User: Here is a target, a peptidoglycan binding-like domain-containing protein: MDIQEDTLAPIVIDLGTARKGQLDESWLRMFGGWIKILLKSMFGDVDIPVKVRGTPSEIRSFAGALNGEKNYMQALQQYGLNDKKTYANKYTLNKSIEKFEKTTGLKWPFK

Here is the starting nanobody: QVQLQESGGGLVQPGGSLRLSCAASGTTVSRNPMGWYRQAPGKERELVASIFPDGSTAYAESVEGRFTISRDNVKNTLYLQMNSLKPEDTAMYYCRDFDSGSWGQGTQVTVSS

Co-folded model of the target and the binder:
Amino acid sequence: MDIQEDTLAPIVIDLGTARKGQLDESWLRMFGGWIKILLKSMFGDVDIPVKVRGTPSEIRSFAGALNGEKNYMQALQQYGLNDKKTYANKYTLNKSIEKFEKTTGLKWPFK
Amino acid sequence: QVQLQESGGGLVQPGGSLRLSCAASGTTVSRNPMGWYRQAPGKERELVASIFPDGSTAYAESVEGRFTISRDNVKNTLYLQMNSLKPEDTAMYYCRDFDSGSWGQGTQVTVSS
């Protein structure tokens, strides 16, 4: 019955890594890899539970960037590349990424 | 489709070493994020090591400095080198392909005197 709890221990992403002085190039590449997996997971392909640690503003900025990626990809799929709604979503995504990078000191892996 | 088969588990004394292997088909270990999980009786299945396509790795704190994840792209095989083993490392060990979410069947590691 113990295996029946079936809860995977979550993978921990610590958004405070730069603030704690623990940031290095290897950590950033690993972070980029996890963002790619998280975005794929948001479209329902893989069940990977994740726990995000950070200040409330760090966590909100991370969620903002992830939601921005999702919204841009949906706009691209629905309207195509050359549409004002797609451009608007790209602009909003870029602003969300800027806020994330300013808030956390981390680098967003797309761009 | 994706098939993962772990091997290399066994009984070992504290302080000993083991190397686990995960033979993969239907996925390319160099192109997809891969990881090793473990599950002790009565515990959640937990990630202990991961390797990403660019070669970067991450480890659980409980194993950092003792375990090393690696891969052989020619054999399409993932490895976990486990050194300085402790009784707390006793668990069923699974490899996972993070692209497909697929699991292997597991290999038992038992660390006991």

How does it sit?

Advisor: All structures and binding effects here are computed, not measured. Numbering runs sequentially along each chain, not by an antibody scheme.

The binder's Pro33 (CDR1), Phe52 and Ala58 (CDR2), and Phe98 (CDR3) cover a target helix bearing Met30, Trp34 and Ile37. Its Asp99 (CDR3) pairs with target Lys40, while framework Glu44, Arg45 and Trp103 hold the target's Thr7–Ala9 loop.

User: Take the binder mutant p.Pro33Leu, p.Ser56Thr, p.Phe98Tyr, p.Asp99Gly. Ser56, in CDR2, grazes target Arg29 and Met30; Phe98 touches Trp34, Ile37 and Ile48. Does affinity stay intact?

Advisor: No, predicted affinity drops, with no reliable pose. Glycine cannot pair with Lys40, but any of the four could be responsible.

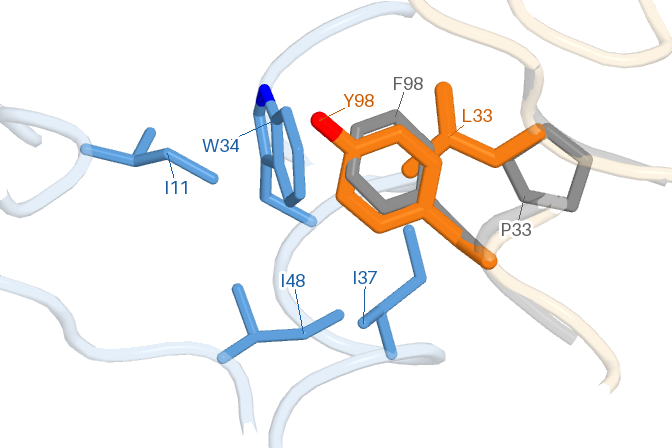
p.Phe98Tyr and p.Pro33Leu on the earlier pose near Trp34, Ile37 and Ile48, with old side chains gray, new ones orange and target residues blue. Here and below, any dashes link polar atoms that lie close in one sampled model; the text counts only contacts that most of the models share.

User: Pro33 rests on target Ile37; CDR3's Ser100 and Gly101 brush Val46. Is binding diminished with p.Pro33Leu, p.Phe98Gln, p.Ser100Gly and p.Gly101Leu?

Advisor: Yes, predicted binding is greatly diminished, and placement is uncertain. Polar glutamine may suit Phe98's greasy surroundings poorly.

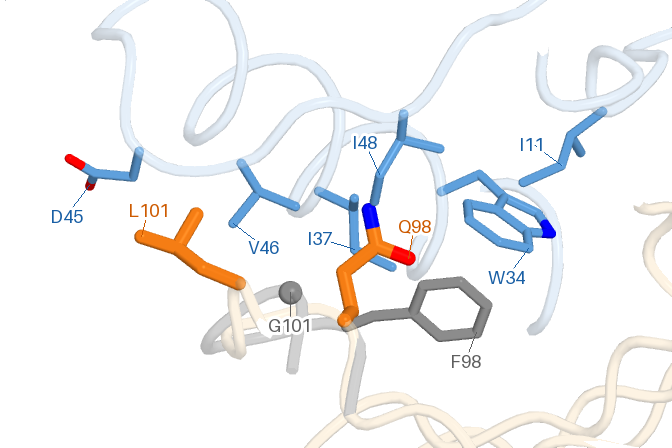
p.Phe98Gln and p.Gly101Leu on the earlier pose near Trp34, Val46 and Ile48.

User: CDR2's Tyr59 has no steady contact. Indicate whether p.Pro33Leu, p.Ser56Asp, p.Tyr59Arg and p.Phe98Leu together raise, lower or preserve binding.

Advisor: They raise predicted binding, giving the best design so far. The pose shifts: Leu33 meets target Lys40, Asp56 forms a salt bridge with Lys36, Arg59 skims Met30 and Trp34, and Leu98 lies against Val46 and Ile48. Charge pairing and hydrophobic fit plausibly help, though no single substitution can be credited.

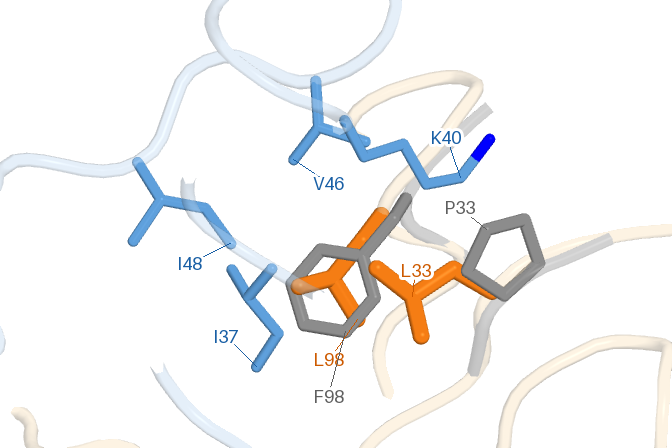
p.Phe98Leu and p.Pro33Leu near Ile37, Lys40, Val46 and Ile48, with the old binder laid onto the new pose.

User: Building on that design, where Asp56 pairs with target Lys36, in which direction does p.Asp56Arg push binding?

Advisor: Sharply downward in the prediction, without a dependable pose. Arginine likely turns attraction to Lys36 into repulsion.

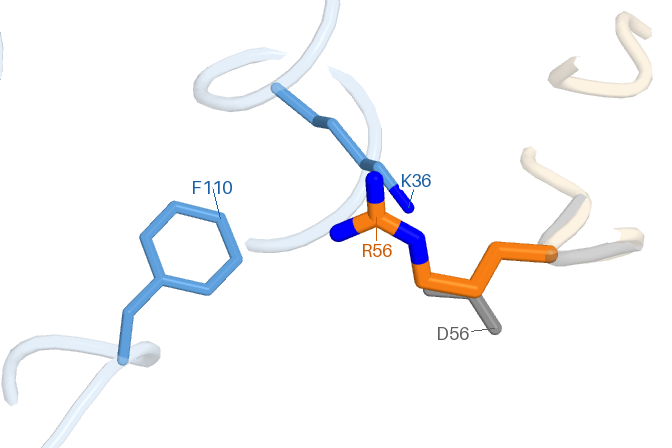
p.Asp56Arg on the earlier pose near Lys36 and Phe110.

User: CDR2's Ser50 grazes target Ile37, Phe52 touches Lys36 and Ile37, Leu98 touches Val46 and Ile48, and Asp99 pairs with Lys40. How do p.Ser50Thr, p.Phe52Pro, p.Leu98Ile and p.Asp99Phe alter the interaction?

Advisor: The modelled interaction is greatly diminished, with no clear docking. Proline may distort CDR2, among several possible causes.

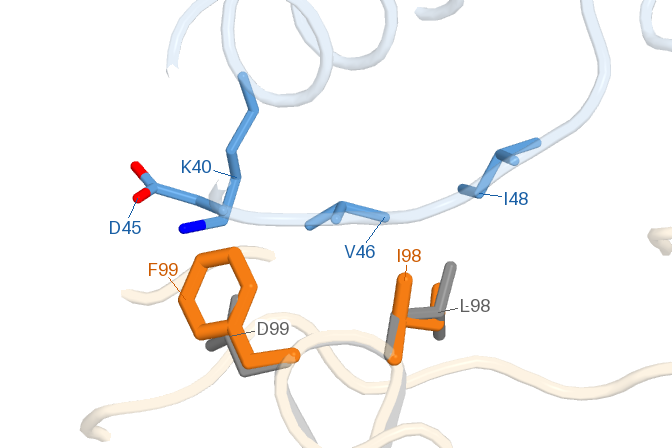
p.Asp99Phe and p.Leu98Ile on the earlier pose near Lys40, Val46 and Ile48.

User: Asp56 and Asp99 pair with target lysines, CDR3's Arg96 brushes Leu8 and Asp47, and Gly101 lacks steady contact. Is the p.Asp56Ala, p.Arg96Ile, p.Asp99Asn, p.Gly101Ala mutant an improvement on the best design so far?

Advisor: No, a large predicted step backward, with placement unresolved. Three charges vanish together, so their effects cannot be separated.

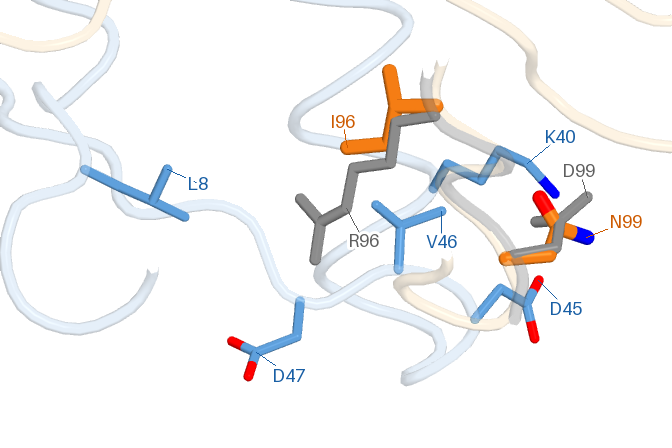
p.Asp99Asn and p.Arg96Ile on the earlier pose near Leu8, Lys40, Asp45 and Asp47.

User: Phe52 and Leu98 provide packing, and Arg59 skims the target helix. Do p.Phe52Glu, p.Arg59Leu, p.Leu98Lys and p.Gly101Arg leave affinity intact?

Advisor: No, computed affinity drops steeply and no trustworthy pose emerges. Charges at two hydrophobic contacts are probably costly.

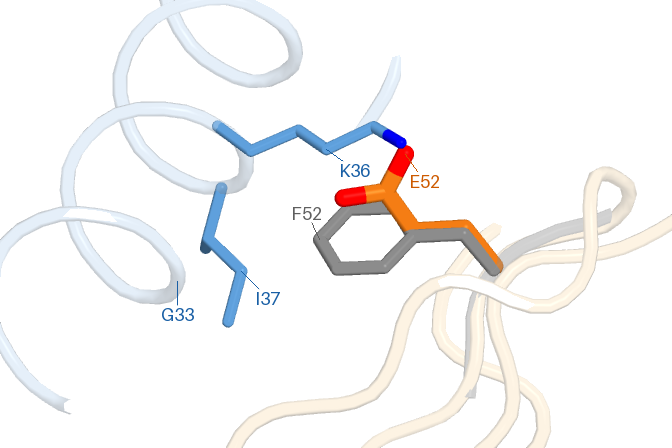
p.Phe52Glu on the earlier pose near Gly33, Lys36 and Ile37.

User: Ser50 sits at the edge of target Ile37, Leu98 by Val46, and Asp99 by Lys40. Is binding diminished with p.Ser50Tyr, p.Leu98Phe, p.Asp99Ile and p.Gly101Leu?

Advisor: Yes, severely in the prediction, and the pose is uncertain. The added bulk may crowd the interface.

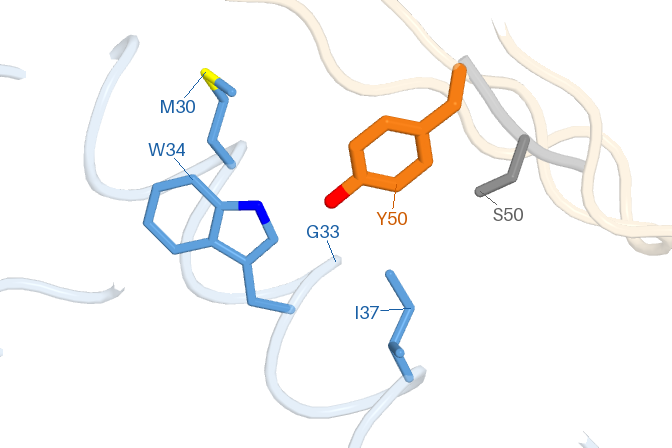
p.Ser50Tyr near Met30, Gly33, Trp34 and Ile37.

User: Phe52 lies against target Lys36 and Ile37. Does p.Phe52His raise, lower or preserve binding?

Advisor: It lowers predicted binding. His52 keeps Lys36 but loses Ile37, which the binder's Leu33 picks up. A smaller, more polar ring probably covers the helix less well.

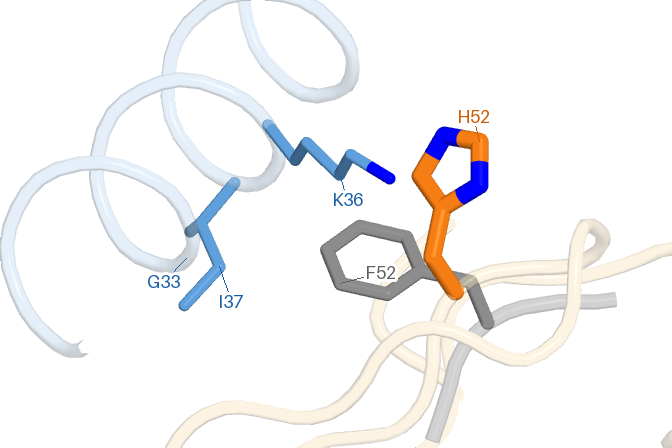
p.Phe52His near Gly33, Lys36 and Ile37.

User: At that same contact, which way does p.Phe52Trp push binding?

Advisor: Far downward in the model, with no convincing pose. The double ring may be too large here.

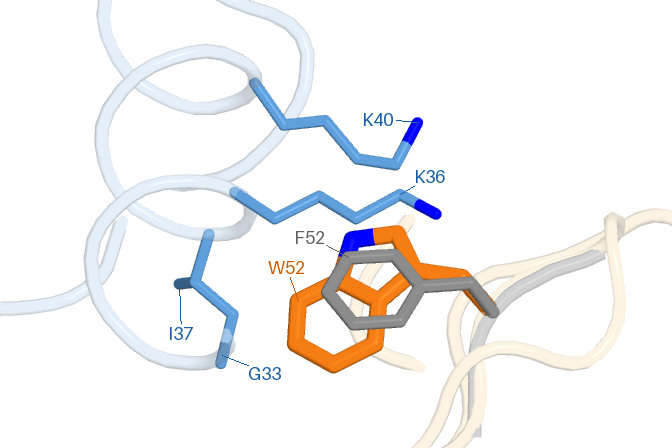
p.Phe52Trp on the earlier pose near Lys36, Ile37 and Lys40.

User: Returning to Asp56 and its bridge to target Lys36, how does p.Asp56His alter the interaction?

Advisor: The predicted interaction is much diminished, and docking is unreliable. Mostly neutral histidine fares badly like arginine, suggesting that the negative charge matters.

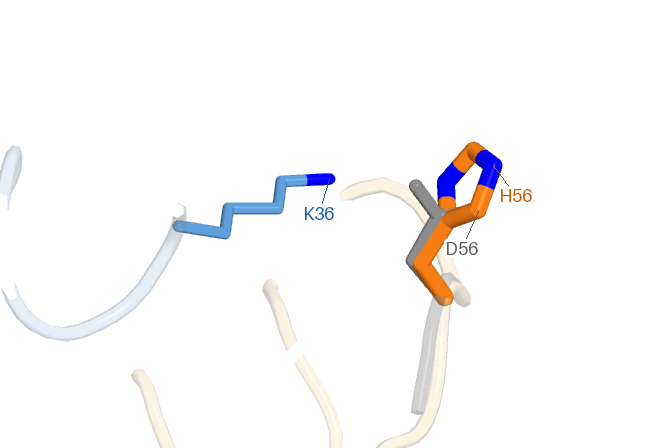
p.Asp56His on the earlier pose near Lys36.

User: Is p.Phe52Ile, replacing the ring against target Lys36 and Ile37, an improvement?

Advisor: No, a predicted step backward. Ile52 keeps only Lys36, Leu33 takes up Ile37, and framework Glu64 loses a salt bridge to target Arg29. Hydrophobicity alone seems insufficient without phenylalanine's shape.

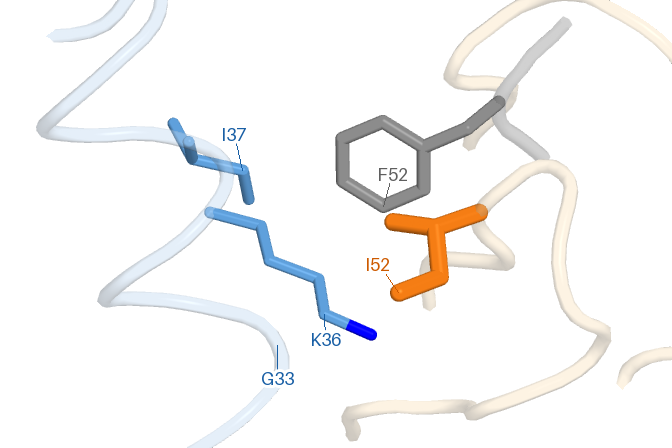
p.Phe52Ile near Gly33, Lys36 and Ile37.

User: Leu33 touches target Lys40, Phe52 and Asp56 engage Lys36, and Arg96 grazes Asp47. Does affinity stay intact with p.Leu33Asp, p.Phe52Gln, p.Asp56Leu and p.Arg96Leu?

Advisor: No, predicted affinity plunges, without a credible pose. Losing both the ring and the acid beside Lys36 could explain it.

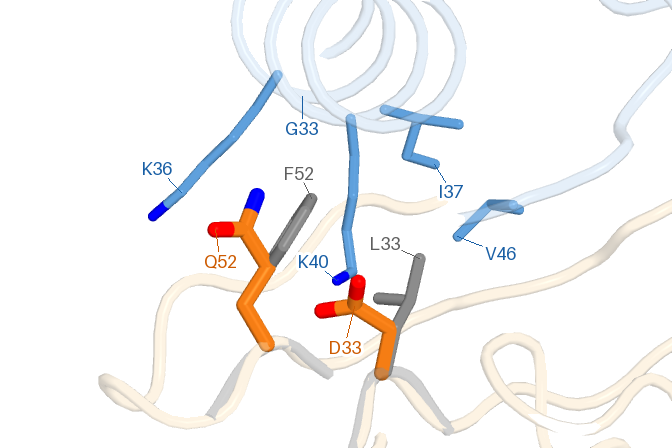
p.Phe52Gln and p.Leu33Asp on the earlier pose near Lys36, Ile37 and Lys40.

User: Asp99 forms a salt bridge with target Lys40. Is binding diminished with p.Asp99Asn alone?

Advisor: No, predicted binding is greatly enhanced, making this the best design so far. Asn99 hydrogen-bonds to the backbone of target Asp45. Lys40 trades the binder's Leu33 for Phe52, and framework Glu61 reaches target Trp27. A neutral amide, able to donate hydrogen bonds, probably suits this acidic loop better. The earlier mutant containing Asn99 thus likely suffered from its other substitutions.

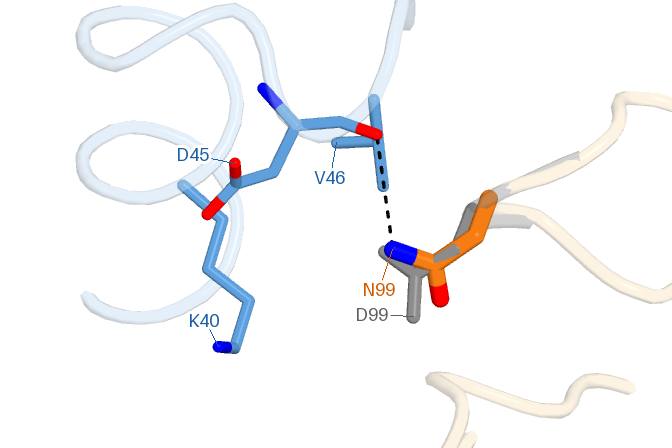
p.Asp99Asn near Lys40, Asp45 and Val46.

User: In this design, CDR2's Asp54 pairs with target Lys36, and Arg59 still skims the helix. Do p.Phe52Tyr, p.Asp54Ser, p.Arg59Leu and p.Asn99Asp raise, lower or preserve binding?

Advisor: They greatly lower predicted binding, leaving placement uncertain. Reverting Asn99 and removing a Lys36 partner probably both contribute.

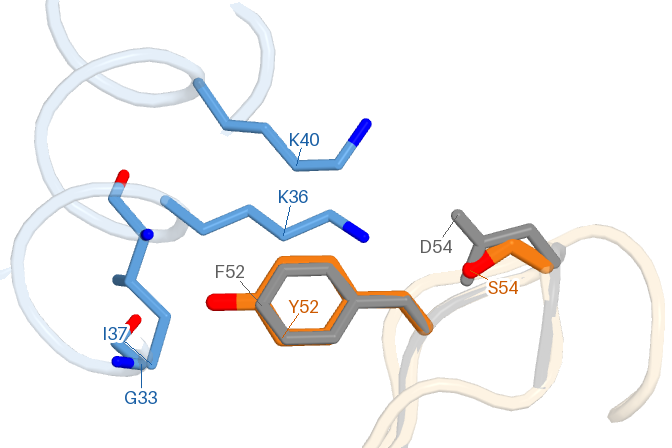
p.Phe52Tyr and p.Asp54Ser on the earlier pose near Lys36, Ile37 and Lys40.

User: Phe52 now touches target Lys36, Ile37 and Lys40. With Asn99 present, in which direction does p.Phe52Trp push binding?

Advisor: Steeply downward again in the prediction, with no settled pose. The site still appears too tight for tryptophan.

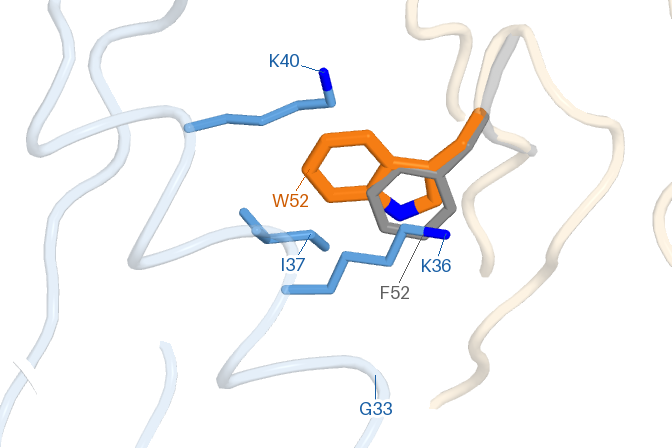
p.Phe52Trp on the earlier pose near Gly33, Lys36, Ile37 and Lys40.

User: CDR1's Thr28 has no steady target contact. How does p.Thr28Ile alter the interaction?

Advisor: It leaves the predicted interaction essentially unaltered and is not kept. Ile28 makes no lasting contact either, probably lying too far away.

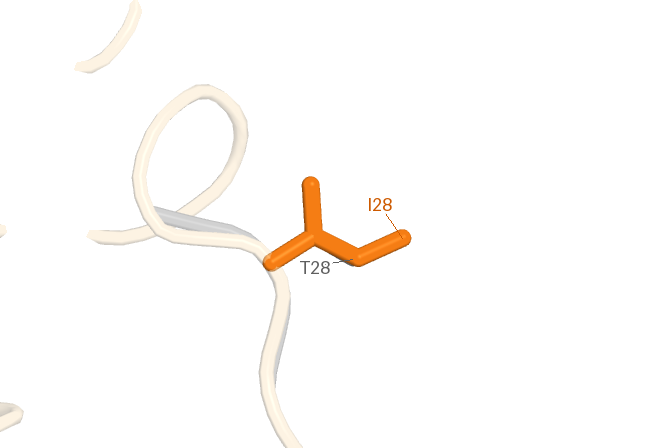
p.Thr28Ile, with no target residue close enough to be drawn.

User: Which design is best overall, and what does this target want?

Advisor: The best carries p.Pro33Leu, p.Ser56Asp, p.Tyr59Arg, p.Phe98Leu and p.Asp99Asn: QVQLQESGGGLVQPGGSLRLSCAASGTTVSRNLMGWYRQAPGKERELVASIFPDGDTARAESVEGRFTISRDNVKNTLYLQMNSLKPEDTAMYYCRDLNSGSWGQGTQVTVSS

Its interface is confidently modelled, and its predicted binding far exceeds the starting design's.

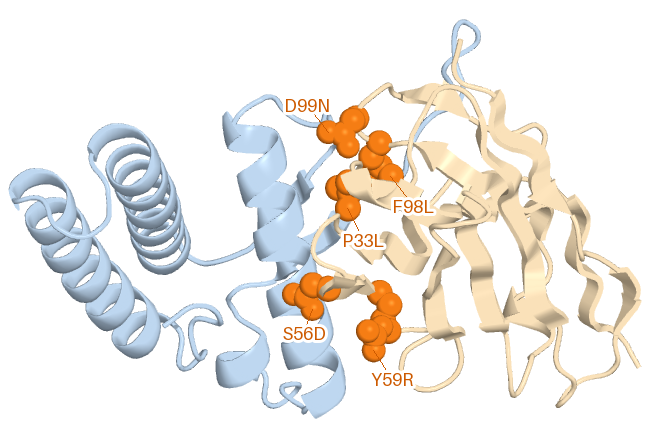
The whole final complex, target pale blue and binder pale orange, with side chains that differ from the start as orange spheres.

The predictions favor phenylalanine at binder position 52, against target Lys36, Ile37 and Lys40; an acid at 56, joining Asp54 around Lys36; and neutral asparagine at 99, bonding to the Asp45 backbone. Leucines at 33 and 98 cover the target's Val46, and Leu98 also Ile48, though neither was tested alone. The unvaried framework holds the target's Thr7–Ala9 loop, Trp34 and Arg29.

They disfavor histidine, isoleucine and especially tryptophan at 52, arginine or histidine at 56, and a return to aspartate at 99, even though it offers a salt bridge.